# An antibody Fv on the strand-and-loop face of a Nif11/cupin domain protein

The binder covers a patch where a sheet edge meets a neighboring loop. The strands offer basic and aromatic side chains, and the loop offers greasy residues interspersed with acids. The target is the Nif11 domain/cupin domain protein from Peptoniphilaceae. Nothing here was measured: structures and binding effects alike are computational predictions.

Target sequence: MDKLYNIFKNIRFSSEDEIEEKIYEDDGIKVIRTMSLDQVTGFYDQDELEIVFLLKGKAQIEYEDGRRLDLGEGDSLVIRPHEIHRVSWQEEAVWLCIFRK

Starting Fv, heavy then light: VH: EVQLQESGPSLVKPSQTLSLTCSVTGDSVTNIDVSWIRKFPGNKLEYMGYILYRGKTKYHPSLKSRISITRDTSKNQHYLQLSSVTTEDTATYYCANFTLSYWGEGTLVTVSA VL: DIVLTQSPATLSVTPGDSVSLSCRASQSIRRYLHWYQQKSHESPRLLIKYASRLDSGIPSRFSGSGSGTDFTLSINSVETEDFGMYFCQQSLELLYTFGGGTKLEIK

Folding the sequences together gives this model.
Amino acid sequence: MDKLYNIFKNIRFSSEDEIEEKIYEDDGIKVIRTMSLDQVTGFYDQDELEIVFLLKGKAQIEYEDGRRLDLGEGDSLVIRPHEIHRVSWQEEAVWLCIFRK
Amino acid sequence: EVQLQESGPSLVKPSQTLSLTCSVTGDSVTNIDVSWIRKFPGNKLEYMGYILYRGKTKYHPSLKSRISITRDTSKNQHYLQLSSVTTEDTATYYCANFTLSYWGEGTLVTVSA
Amino acid sequence: DIVLTQSPATLSVTPGDSVSLSCRASQSIRRYLHWYQQKSHESPRLLIKYASRLDSGIPSRFSGSGSGTDFTLSINSVETEDFGMYFCQQSLELLYTFGGGTKLEIK
């Protein structure tokens, strides 16, 4: 049975860790909501193509070459496989993240 | 290219506050996130914490009650303060960028009566 | 906390020997493992990123391998300037942690 999910309901933040909720997953795709108070990530090197949507808050993505990209509400970005990146800062960010396996 | 240089007193007495400055220079002086690392006698490295260019910090849990990392963006300087030092805080202190790909030269701080 | 255990603690070799240094993580860190060299009176120098990528300007006699929990730094035909300390560092989790180091010394 499918359950209705509202990506804007039950938003919460933790000072210790980002909060991640799985919306859907099968052999081909994974869809998650990430809620981040202000966490910085390390640089990721991932196998999956990722499509991110910043639905609330503000954030910055930094690439390995030092390029920095500011995101506001409604912005989306495609992160290619092995495109090394991090979240260099964020403010009460609500993300929709889609991974293609 | 970014260059980092630590400075401050080489000798600090127990119970005092250790204060160090990291000066950032380079071809492109941009907003930089800075890490502080120390190396103890015996070659043990400890990541002390970081400060983002927007001011957010994160500290090693064992240091959280004693450490303060700050910056002055107008001077391109970053500061480390460590209060209530003991002889166990004797170490070489480094500043580095966030990825630890650029390190300062390091400065030895001895805590001794 | 992610603990990195390096072995051996000391490795005595003659220039021209080929050597391997080990770093083991207490949990999988995938490929988020980096290697540093530190010579006497110098700052750490980044050698290898993400387990196997040479940093710019690093000689090709250095190489890295491994993923998950077991990682190796290899030096093919050690040169006299290679003697010193070697550290591994994980970047999967903040705050970063370091291995205890391996001293490479002349035999």

Residues are numbered sequentially along each chain, not by an antibody scheme. In the starting model, the heavy chain mostly faces the strands. D33 pairs with target R68 and R86 but sits close to acidic E62, Y53 lies against target R68 and W89, and R54 pairs with target E91. The light chain mostly faces the loop around target Y44 and D45, with K49 and R53 reaching target E64.

## Light R30K with light Y50F

R30, in CDR-L1, has no steady target contact. Y50, in CDR-L2, rests against target D45 and I84. If both mutations go ahead, the incumbent will, by prediction, be outperformed as a binder of the target. K30 still finds no steady partner, while F50 keeps the old contacts and adds target F43. Losing the hydroxyl may suit this largely greasy pocket, though the pair was not separated. Both mutations are carried forward.

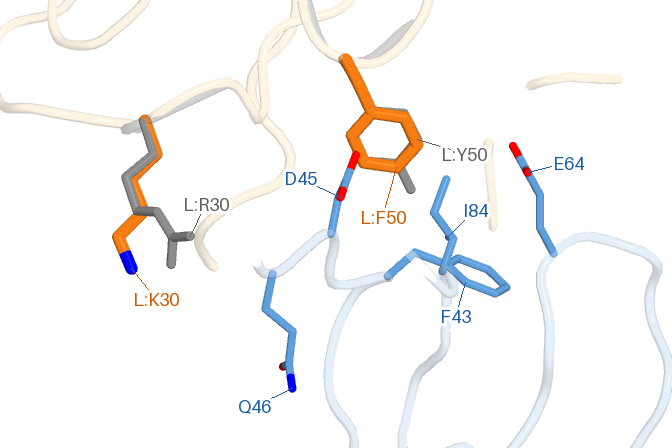
Light Y50F and R30K near target F43, D45, Q46, E64 and I84; old side chains gray, new ones orange, target residues blue. Each close-up shows one of several predicted models, with close polar atoms joined by dashes; the text follows the consensus of the predictions, so the two can differ.

## Heavy Y53S with heavy F98Y

Y53, in CDR-H2, hydrogen-bonds to target Q60 and W89 and lies against R68 and W89. F98, in CDR-H3, rests on target R86. Together, Y53S and F98Y weaken predicted binding. S53 only grazes R68, and N31 loses its backbone hydrogen bond to that residue. Y98 does gain contact with target V40 and a hydrogen bond to the backbone of T41. That gain probably does not repay the lost aromatic ring at 53. The incumbent stands.

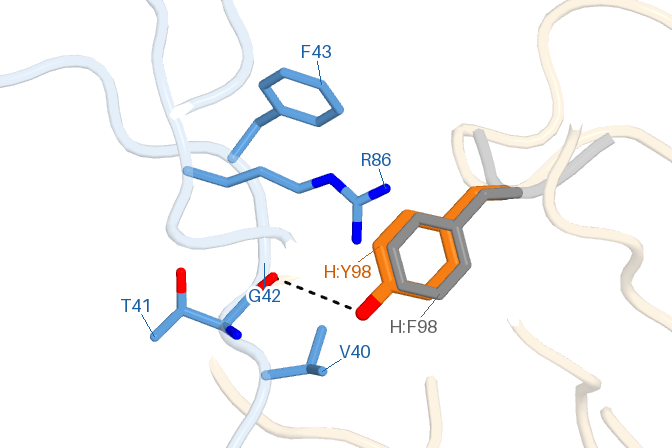
Heavy F98Y beside target V40, T41, G42, F43 and R86.

## Light Y32K

Y32, in CDR-L1, lies against target Y44, and its side chain hydrogen-bonds to the backbone of D45. In the event of Y32K, predicted affinity for the target will probably decrease, and by a large margin. The model gives K32 no reliable placement, so contacts cannot explain the drop. One possibility is that another positive charge beside K30 and R31 is unwelcome, even with an acid nearby. The incumbent stands.

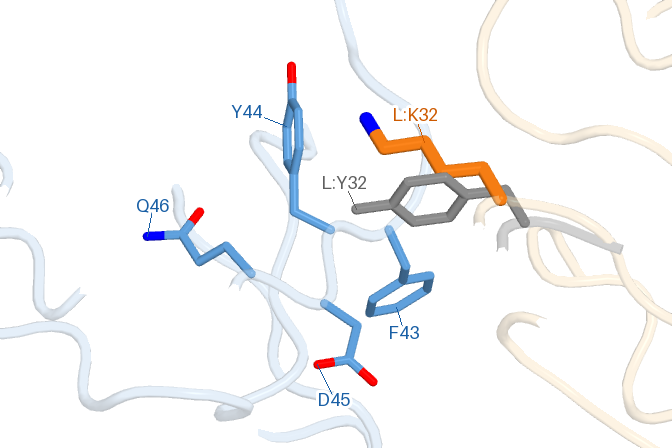
Light Y32K near target F43, Y44, D45 and Q46.

## Heavy N31D with heavy L52W

N31, in CDR-H1, makes a backbone hydrogen bond to target R68. L52, in CDR-H2, rests on target V40. The thing to know about this pair is that it is predicted to leave the interaction with the target about as it was. D31 keeps the backbone hydrogen bond. W52 moves its contacts to target S88 and W89, and F98 gains G42 and F43, but R54 loses its salt bridge with E91. The new aromatic contacts may simply offset that lost charge pair. Neither mutation is kept.

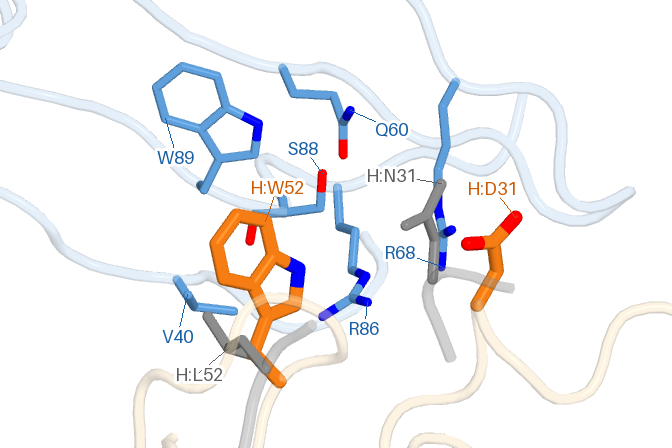
Heavy L52W and N31D near target V40, Q60, R68, R86, S88 and W89.

## Heavy N31D with light Y32N

N31D returns, now paired with a different change. N31 still offers its backbone hydrogen bond to target R68, and light Y32 still touches Y44 and the D45 backbone. The two mutations leave the Fv, by prediction, a stronger binder. D31 now only grazes R68, and heavy Y53 loses contacts with Q60 and R68. On the light chain, N32 keeps the side-chain hydrogen bond to the D45 backbone, K30 pairs with target E48, and R31 reaches D45 and H82. A small polar residue at 32 may suit this crowded, charged corner, but the two effects cannot be separated. Both mutations are carried forward.

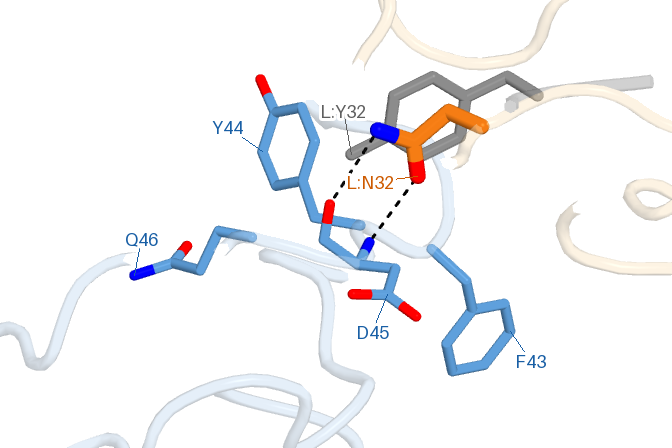
Light Y32N near target F43, Y44, D45 and Q46.

## Light F50H

F50, in CDR-L2, touches target F43, Y44, D45 and I84. If F50H goes ahead, the incumbent is predicted to be the better binder of the target by a wide margin. H50 retains only I84. Heavy D31 and Y53 regain hydrogen bonds to the strands, yet these do not compensate in the model. The likely reason is that histidine is more polar than phenylalanine and suits a greasy pocket less well. F50 stays.

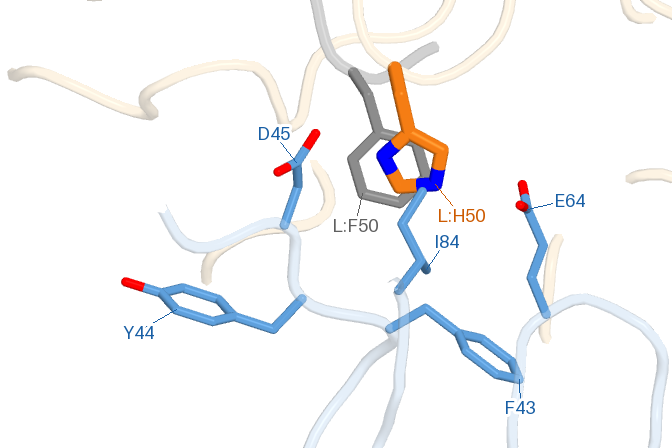
Light F50H near target F43, Y44, D45, E64 and I84.

## Heavy T99N with light S91Y

T99, in CDR-H3, rests on target F43, which light S91, in CDR-L3, merely brushes. T99N and S91Y together weaken predicted binding severely. Both new residues touch F43, so their own contacts do not explain the fall. Elsewhere, heavy L52 loses V40 and light K30 loses its salt bridge with E48, while heavy D33 again approaches E62. The added bulk of tyrosine may disturb these neighbors, but that is only a guess. The incumbent stands.

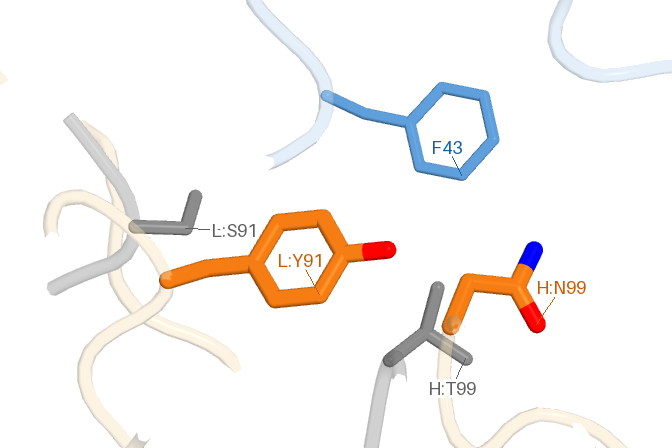
Light S91Y and heavy T99N around target F43.

## Heavy Y53W with light L94Y

In the incumbent, heavy Y53 makes only light contact with target Q60, R68 and W89. L94, in CDR-L3, rests on target V40 and T41. In the event of Y53W with L94Y, predicted affinity for the target will probably decrease. Neither W53 nor Y94 holds a steady target contact. A new salt bridge from light K49 to E64 does not make up the difference. Larger aromatic side chains may not fit these two places, though the pair hides which matters more. The incumbent stands.

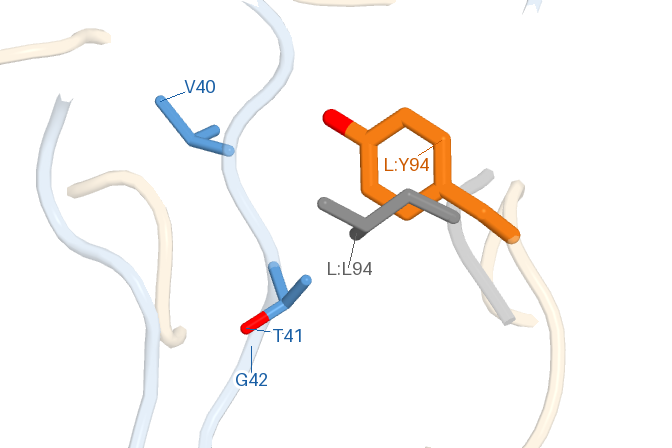
Light L94Y near target V40, T41 and G42.

## Heavy Y50I with light L92Q

Heavy Y50, in CDR-H2, rests on target V40. Light L92, in CDR-L3, has no steady contact. The thing to know about Y50I with L92Q is that the pair is predicted to weaken the interaction with the target. I50 loses V40, and Q92 just grazes Y44. Light K30 also loses its salt bridge with E48. The smaller isoleucine may not reach as far as tyrosine, but the two mutations remain unseparated. The incumbent stands.

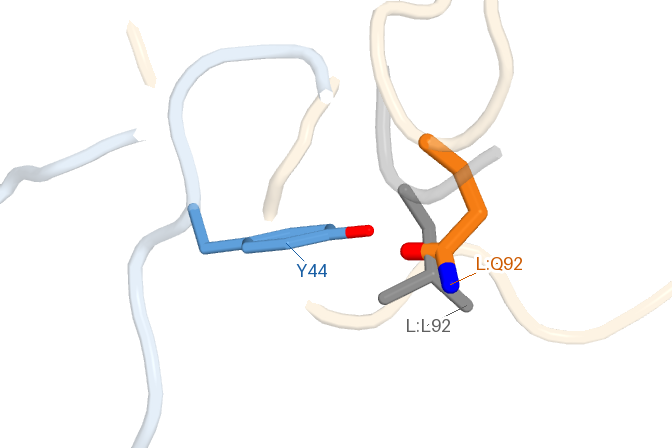
Light L92Q beside target Y44.

## Heavy L52F with light R31E

Heavy L52 rests on target V40. Light R31, in CDR-L1, touches D45 and hydrogen-bonds to H82. L52F and R31E leave the Fv a far weaker binder, according to the predictions. Neither new residue has a dependable modelled position, so there are no contacts to interpret. Placing an acid near target D45 could well cause repulsion, but F52 may share the blame. The incumbent stands.

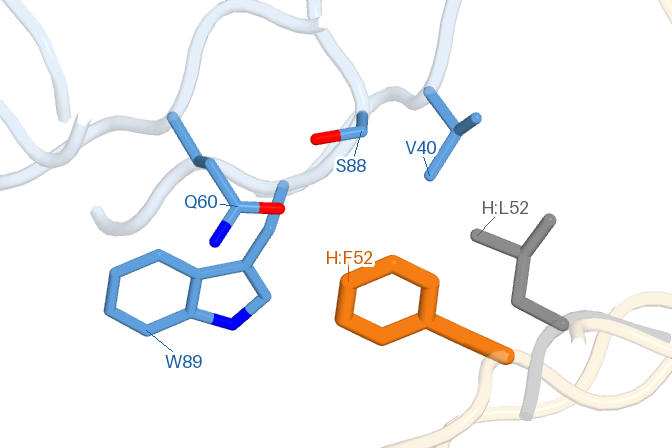
Heavy L52F near target V40, Q60, S88 and W89.

## Light N32K with light K49R

N32 touches target D45 and hydrogen-bonds to its backbone. K49, a framework residue, grazes target E64. If N32K and K49R go ahead, the incumbent is predicted to be much the better binder of the target. Again the modelled positions are too uncertain to read contacts from. Lysine at 32 has now accompanied two large losses, once alone, which fits the idea of too much positive charge there. K49R cannot be judged separately. The incumbent stands.

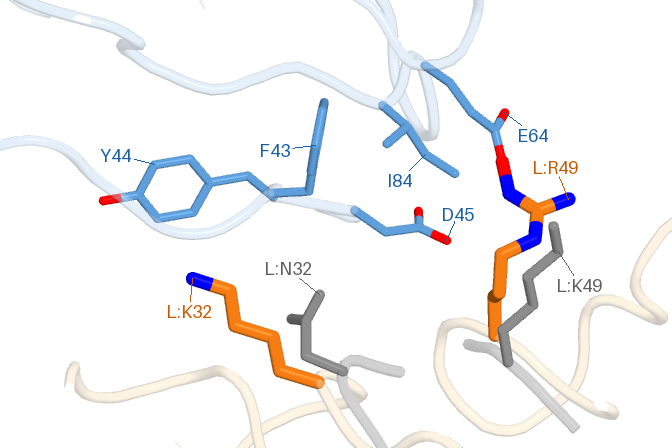
Light N32K and K49R near target F43, Y44, D45, E64 and I84.

## Heavy D33E

D33, in CDR-H1, forms a salt bridge with target R86. D33E improves predicted binding by a large margin. E33 keeps that same salt bridge, while neighboring Y53 regains hydrogen bonds to Q60 and W89 and contact with R68. The longer acid may let both residues settle together, although the contacts alone do not fully account for so large a gain. The mutation is carried forward.

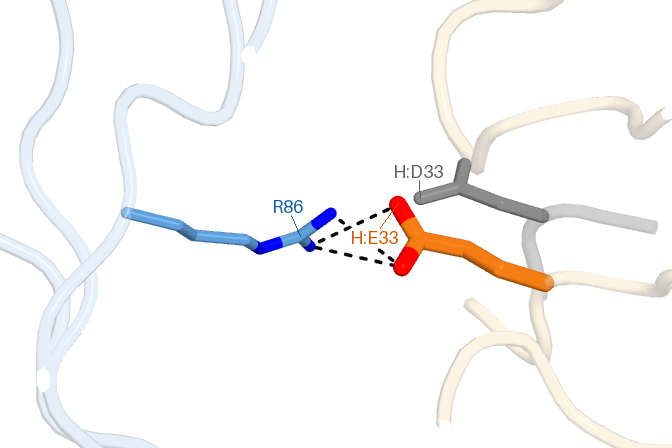
Heavy D33E facing target R86.

## Heavy R54Y

R54, in CDR-H2, lies against target W89 and forms a salt bridge with E91. In the event of R54Y, predicted affinity for the target will probably stay about put. Y54 gives up the salt bridge but touches S88 and W89, and its side chain hydrogen-bonds to the S88 backbone. Aromatic contact seems to stand in for charge here, despite small losses at Y53, K56 and light F50. R54 is retained.

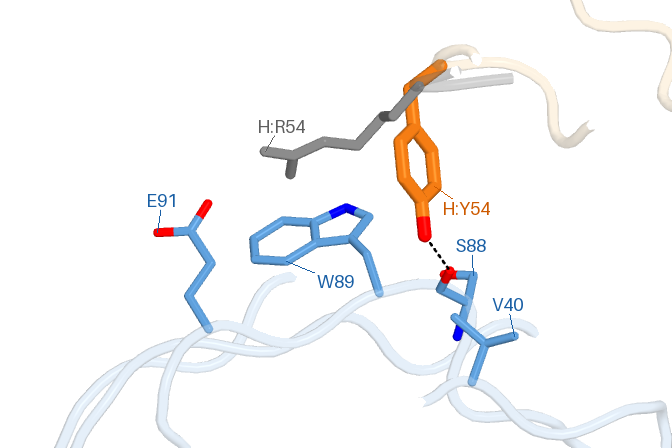
Heavy R54Y near target V40, S88, W89 and E91.

## Light L94H

L94 lies against target V40, T41 and G42. The thing to know about L94H is that it is predicted to weaken the interaction with the target. H94 merely brushes G42, and heavy Y53 and K56 lose contacts with W89 and V40. A polar ring is probably a poor substitute for a greasy side chain beside V40. L94 stays.

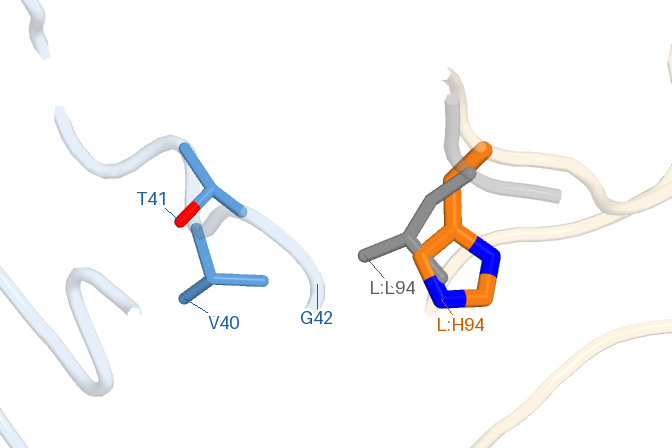
Light L94H near target V40, T41 and G42.

## Light R31N

R31 touches target D45 and H82, with a hydrogen bond to H82. R31N leaves the Fv a weaker binder, by prediction. N31 hydrogen-bonds to the D45 backbone, but H82 is lost, as are K30's salt bridge with E48 and N32's hydrogen bond to D45. Light K49 does gain a salt bridge with E64. Removing a positive charge from this acidic corner is the likely cost. R31 stays.

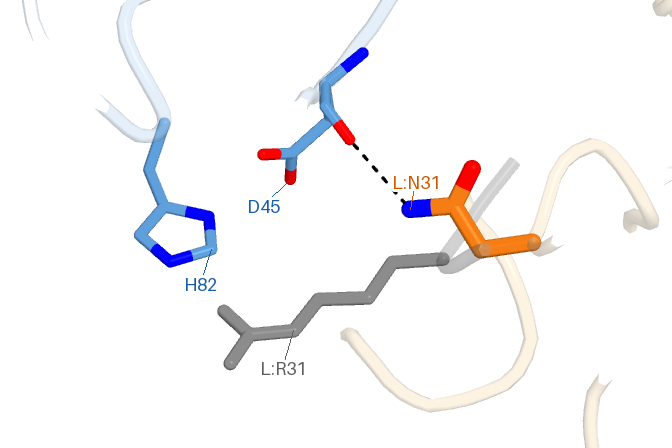
Light R31N near target D45 and H82.

## The best design

The overall best is the D33E incumbent, which carries heavy N31D and D33E with light R30K, Y32N and Y50F. It is predicted to bind far better than the starting Fv.

Final Fv, heavy then light: VH: EVQLQESGPSLVKPSQTLSLTCSVTGDSVTDIEVSWIRKFPGNKLEYMGYILYRGKTKYHPSLKSRISITRDTSKNQHYLQLSSVTTEDTATYYCANFTLSYWGEGTLVTVSA VL: DIVLTQSPATLSVTPGDSVSLSCRASQSIKRNLHWYQQKSHESPRLLIKFASRLDSGIPSRFSGSGSGTDFTLSINSVETEDFGMYFCQQSLELLYTFGGGTKLEIK

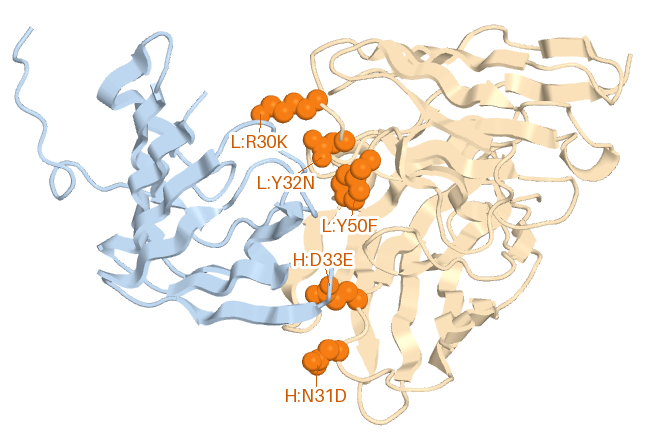
The whole final complex, target pale blue and binder pale orange, with the side chains that differ from the start as orange spheres.

## What this target wants from a binder

On the strands, the predictions favor acids facing arginines. Heavy E33 pairs with target R86, and this is the clearest gain because it was tested alone. D31 pairs with R68 in the final model, but its own contribution is unproven. Tyrosine at heavy 53 suits Q60, R68 and W89; serine and tryptophan both accompanied losses, each alongside another mutation. Heavy 54 accepts arginine or tyrosine about equally.

On the loop, light 50 wants a greasy aromatic side chain: phenylalanine accompanied a gain, and histidine alone was costly. Light 94 favors leucine against V40, and heavy L52 is also best left there, although tryptophan was tolerated in a pair. Light 31 should stay positive near D45 and H82. Light 32 favors a small polar asparagine, with the caveat that it arrived with N31D, and lysine there should be avoided. Heavy T99 and Y50 and light S91 are safest unchanged, since the pairs that altered them were predicted to bind less well.